A nanobody against sarcosine oxidase subunit gamma, mutant by mutant

The target is the gamma subunit of sarcosine oxidase from Alphaproteobacteria, or possibly one domain of it.

Target sequence: MTYDVAIVRQPLNALFDLKGSPAAIQNWAADVLPTLPERPNSRTGQASVELYHVGRNHWIARAPLEQEAELEKHLSPTNCPAEISIVRVSDTLTFFRVVGPQADEVMSIACPLDIHETEFGEETVTYTELFGLKALIMRCEDGFEFAVEQSFGDMAEDYLSRAVA

Starting nanobody: EVQLLESGGGEVQPGGSLRLSCAASGSTDSLLSASWYRQAPGKQREWVSTIMLFDGTEYAESVKGRFTISRDNAKNTLYLQMSSLRAEDTAVYYCARRRRGLPPDDEGSYYWGQGTLVTVKP

The site on the target includes helical residues Q26 to W28, a loop from A30 to T35, strand residues Q46 and V49, and a helix carrying Q67, E70, L71 and H74. Both chains are numbered sequentially, without an antibody scheme. All structures and binding changes here are computed predictions, not laboratory observations. Each mutant is built from and compared with the incumbent, the best design so far.

1. With F54I in CDR2, the binder's predicted hold on the target loosens. F54 rests against target V49, Q67, E70 and L71, whereas the mutant cannot be placed reliably. Isoleucine is also hydrophobic, so the ring's size and flatness probably matter.

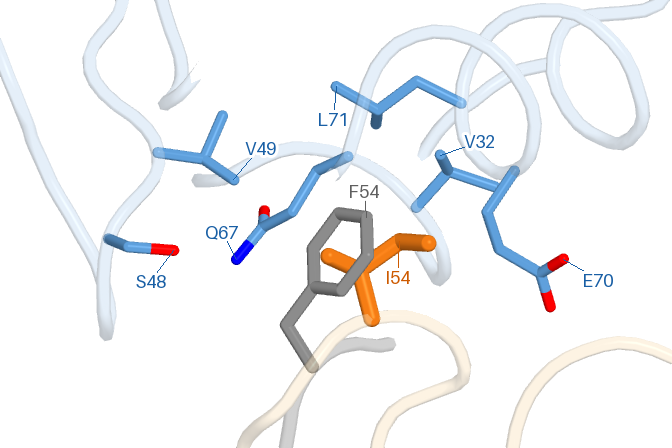
F54I is shown with the old side chain gray, the new one orange, and target residues including V49, Q67, E70 and L71 blue. Here and below, any dashes link polar atoms that lie close in one sampled model; some don't hold up in repeat predictions, and the text doesn't count them.

2. If we introduce L32N, R100F and G101L, we see far looser predicted binding. In the incumbent, L32 touches target H74, R100 lies against target W28 and hydrogen-bonds to the H74 backbone, and G101 shares a backbone hydrogen bond with target N27. The mutant's position is uncertain, and no single mutation can be blamed.

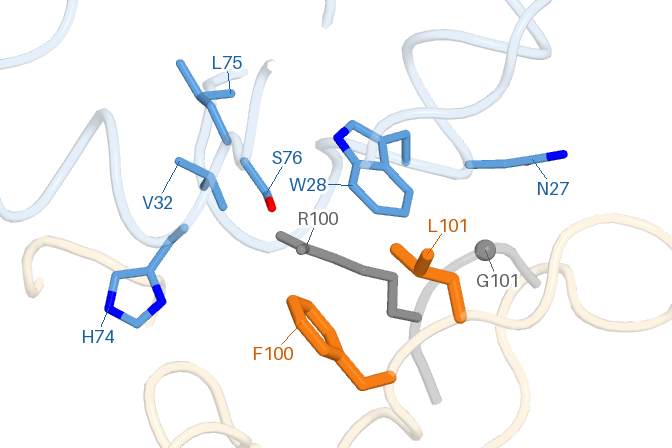
R100F and G101L are overlaid on the incumbent's pose, near target N27, W28 and H74.

3. The set L53N, F54N and G56L is predicted to underperform the incumbent by a wide margin. Binder L53 normally meets target V32 and H74, while G56 grazes target Q46 and A47. Two polar asparagines plausibly strip CDR2 of its hydrophobic surface, though there is no dependable structure to confirm this.

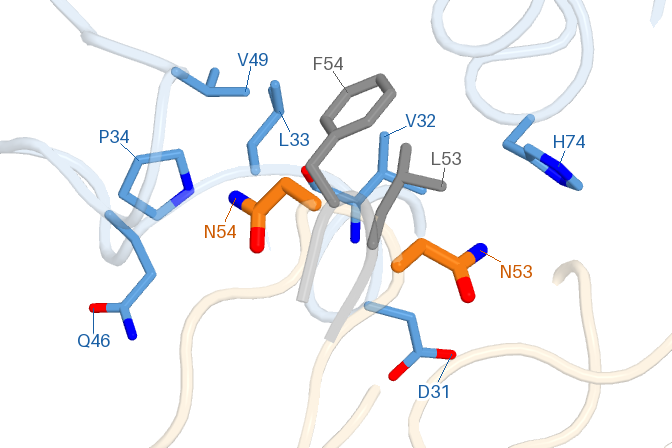
F54N and L53N are overlaid on the incumbent's pose, near target V32, V49 and H74.

4. According to the structural model, M52K increases binding to the target. Methionine leans on target Q46; lysine instead hydrogen-bonds to the backbone of target A30 and L33, and binder L53 gains a backbone bond with target D31. The lysine's amino group likely suits the loop's exposed carbonyl oxygens. M52K is carried forward.

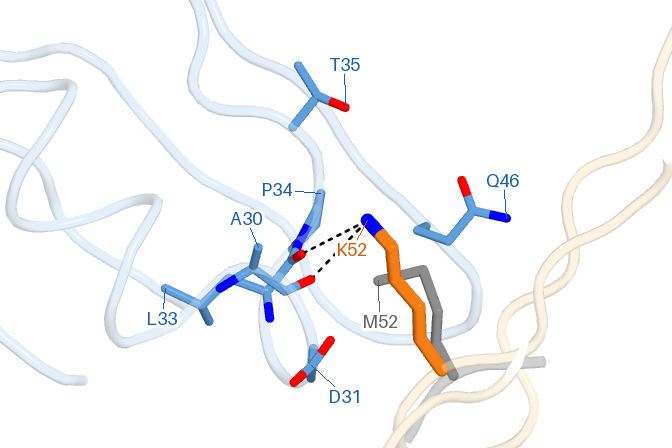
M52K is shown with target A30, D31, L33 and Q46.

5. With G101A in CDR3, the modelled hold loosens. The backbone bond to target N27 disappears, and alanine finds no lasting contact. CDR2 shifts too: L53 leaves target V32 and L71 and T57 loses its bond to target Q46, although K52 picks up Q46 and F54 reaches V32. CDR3 may need glycine's flexibility here.

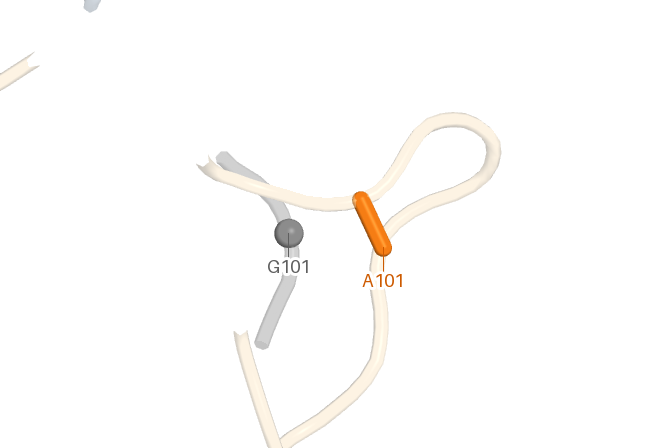
G101A is shown with the old binder overlaid on the new pose and no target residue near enough to draw.

6. If we introduce P104V in CDR3, we see tighter predicted binding. Proline touches target A30, whereas valine sits against target Q26 and bonds through its backbone to N27, perhaps because removing proline frees a backbone NH. Binder E58 gains hydrogen bonds to target T35 and K52 settles against target A30, while G101 loses its bond to N27. P104V joins M52K in the incumbent.

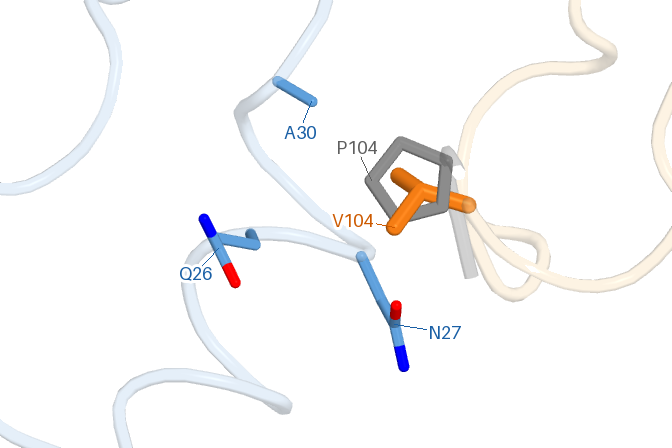
P104V is shown with target Q26, N27 and A30.

7. The CDR1 mutation S33G roughly matches the incumbent in predicted binding. Serine hydrogen-bonds to target D31, which glycine only brushes, and binder G101 regains its bond to target N27. The hydroxyl appears dispensable, or its loss is offset. The incumbent stays.

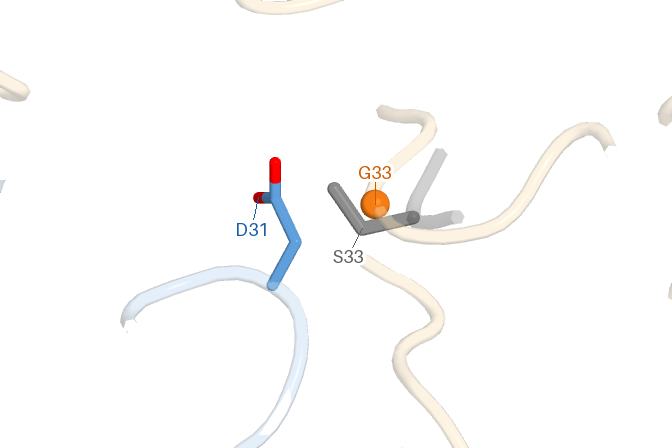
S33G is shown beside target D31.

8. According to the model, F54G, L102N and V104I together greatly decrease binding. The mutations remove the aromatic ring, alter a marginal contact with target N27 and enlarge the side chain facing target Q26. Losing the ring is a likely cause, but it is not isolated, and no trustworthy pose emerges.

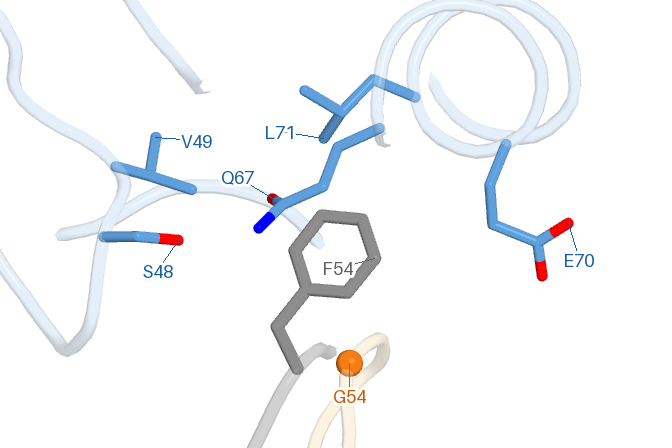
F54G is shown with target V49, Q67, E70 and L71.

9. With K52M, the predicted hold slackens. The restored methionine returns to target Q46 and gives up the bonds to the backbone of A30 and L33. This reversal suggests that lysine still matters once V104 is present.

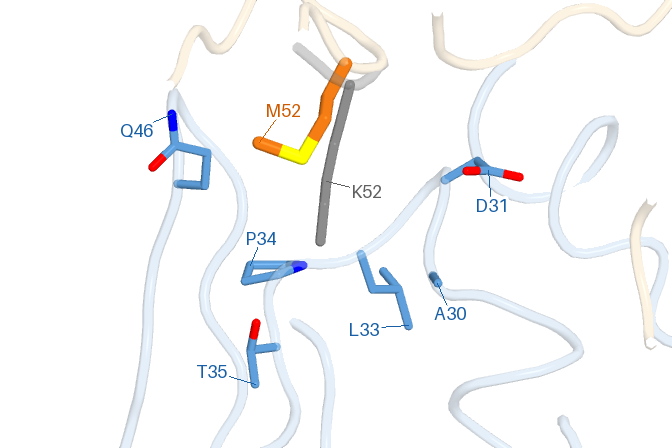
K52M is shown with target A30, L33 and Q46.

10. If we introduce L53P, we see looser computed binding. Leucine contacts target V32, E70 and H74 and shares a backbone hydrogen bond with D31; proline keeps only V32. Its short reach and missing backbone NH could account for these losses. Binder E58 also lets go of target T35.

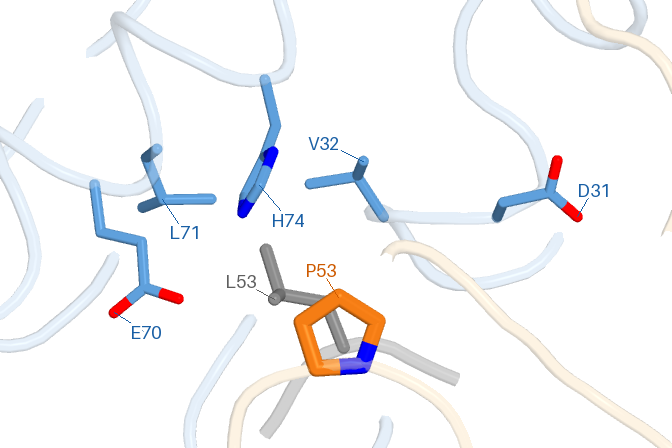
L53P is shown with target D31, V32, E70 and H74.

11. K52L is predicted to underperform the incumbent. Leucine fits against target D31, P34 and Q46, but its side chain cannot hydrogen-bond to A30 or L33. Nonpolar contact seems a poor substitute at this loop.

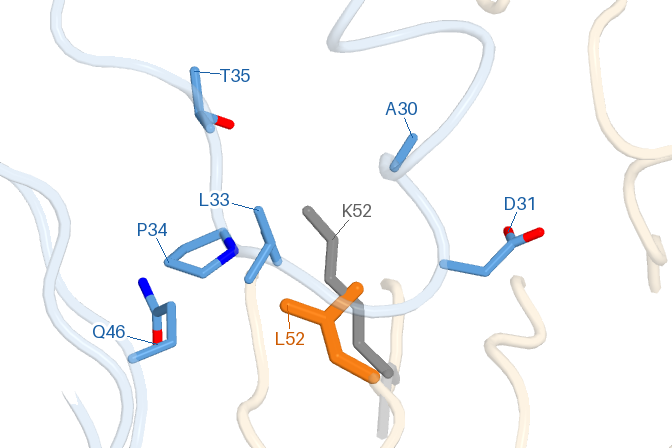
K52L is shown with target A30, D31, L33, P34 and Q46.

12. According to the structural model, K52S decreases binding. Serine only skims target D31 and Q46, and the bonds to A30 and L33 are gone. Taken with methionine and leucine, this suggests the position needs length as well as a hydrogen-bond donor.

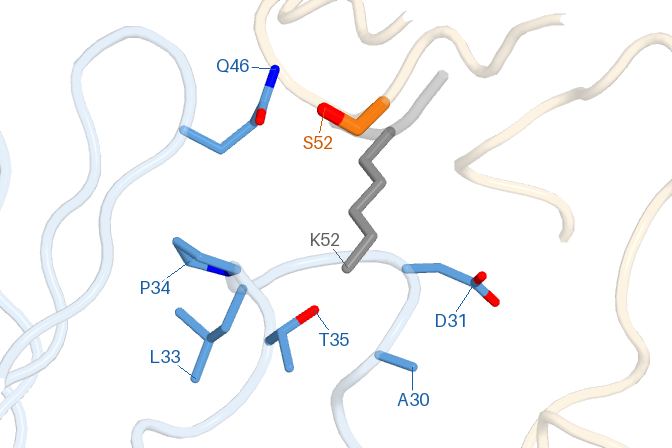
K52S is shown with target A30, D31, L33 and Q46.

13. With F54Q, T57S and G101T, the modelled hold loosens sharply. In the incumbent, T57 and G101 make only glancing contact, while F54 is well seated against the target's strand and helix. The mutant's placement is unresolved, but single mutations at both 54 and 101 have already fared worse, so either could contribute.

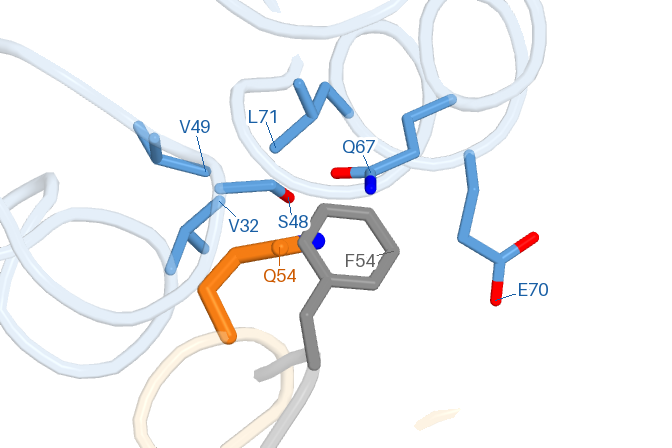
F54Q is shown with target V49, Q67, E70 and L71.

14. If we introduce L32W, L53P and G101V, we see much looser predicted binding. A bulky tryptophan replaces the leucine lying against target D31 and H74, the unfavorable proline recurs, and a branched residue replaces a flexible glycine. Without a credible pose, their shares in the loss remain unknown.

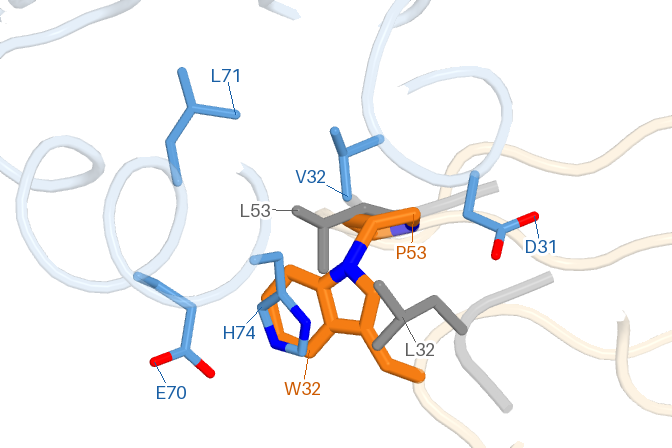
L53P and L32W are shown with target D31, V32 and H74.

15. The set K52L, R99Q and L102G falls short of the incumbent in predicted binding. L52 meets target P34 and Q46 without lysine's hydrogen bonds, and binder L53 loses its backbone bond to target D31. Binder positions 99 and 102 have little or no contact before or after, so K52L, unfavorable alone, is the likeliest cause.

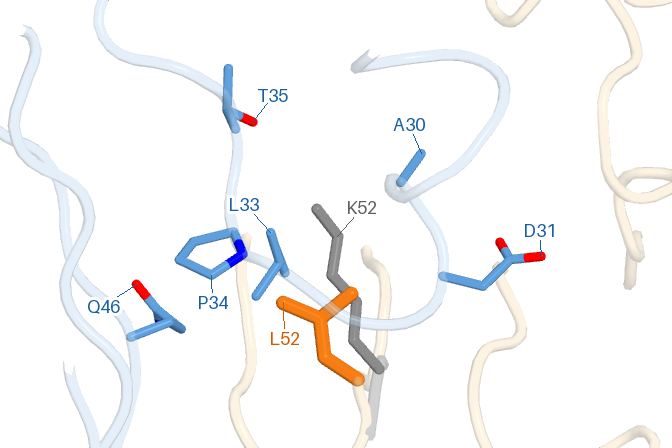
K52L is shown with target D31, P34 and Q46.

16. According to the model, S33G, G56A and E107L together increase binding. A56 rests on target Q46, which glycine only grazes; G33 gives up the bond to target D31; and position 107 has no stable contact either way. Binder K52, L53 and G101 gain contacts with target Q46, L71 and N27 respectively, while E58 loses target T35. S33G alone is about neutral, and A56 offers a plausible explanation, but the credit belongs to the set. All three are carried forward.

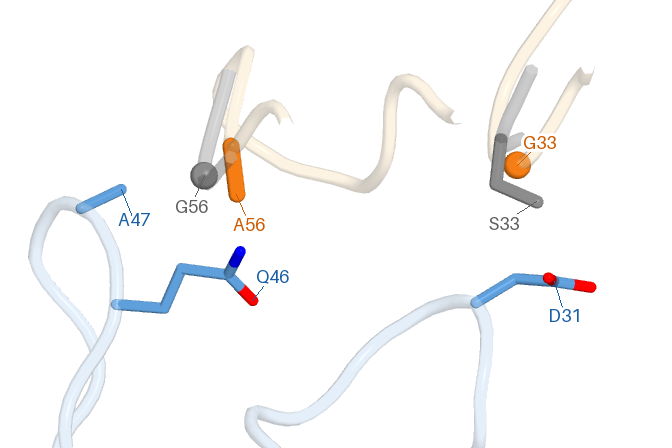
G56A and S33G are shown with target D31, Q46 and A47.

The best design overall carries S33G, M52K, G56A, P104V and E107L. It is predicted to bind far better than the start, with moderate confidence in the modelled interface.

Final nanobody: EVQLLESGGGEVQPGGSLRLSCAASGSTDSLLGASWYRQAPGKQREWVSTIKLFDATEYAESVKGRFTISRDNAKNTLYLQMSSLRAEDTAVYYCARRRRGLPVDDLGSYYWGQGTLVTVKP

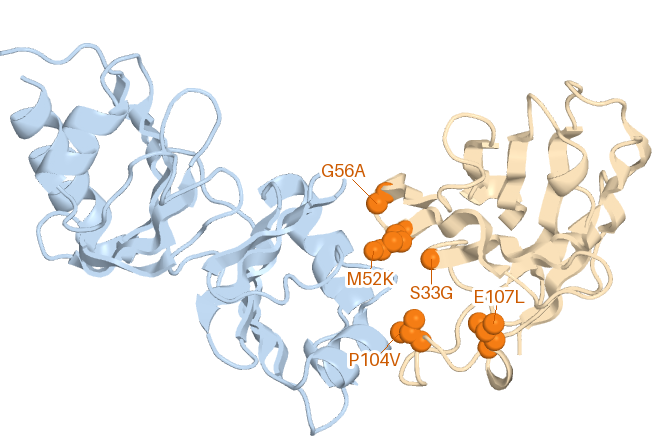
The final complex is shown with the target pale blue, the binder pale orange and side chains that differ from the start as orange spheres.

The predictions favor an interface centered on the binder's CDR2. They call for lysine at 52 to reach the backbone of target A30 and L33, leucine at 53 to cover target V32, L71 and H74 while bonding through its backbone to D31, and phenylalanine at 54 against target V49, Q67, E70 and L71. Alanine at 56 fits beside target Q46, though it is assessed only in combination, and position 33 accepts serine or glycine.

In CDR3, they favor glycine at 101 and valine over proline at 104, both near target N27. Binder R98 keeps a salt bridge with target D31, and R100 keeps its bonds to the backbone of target W28 and H74, although neither arginine is mutated alone. The changes to avoid, on these predictions, are short or nonpolar residues at 52, proline at 53, loss of the ring at 54 and added bulk at 101.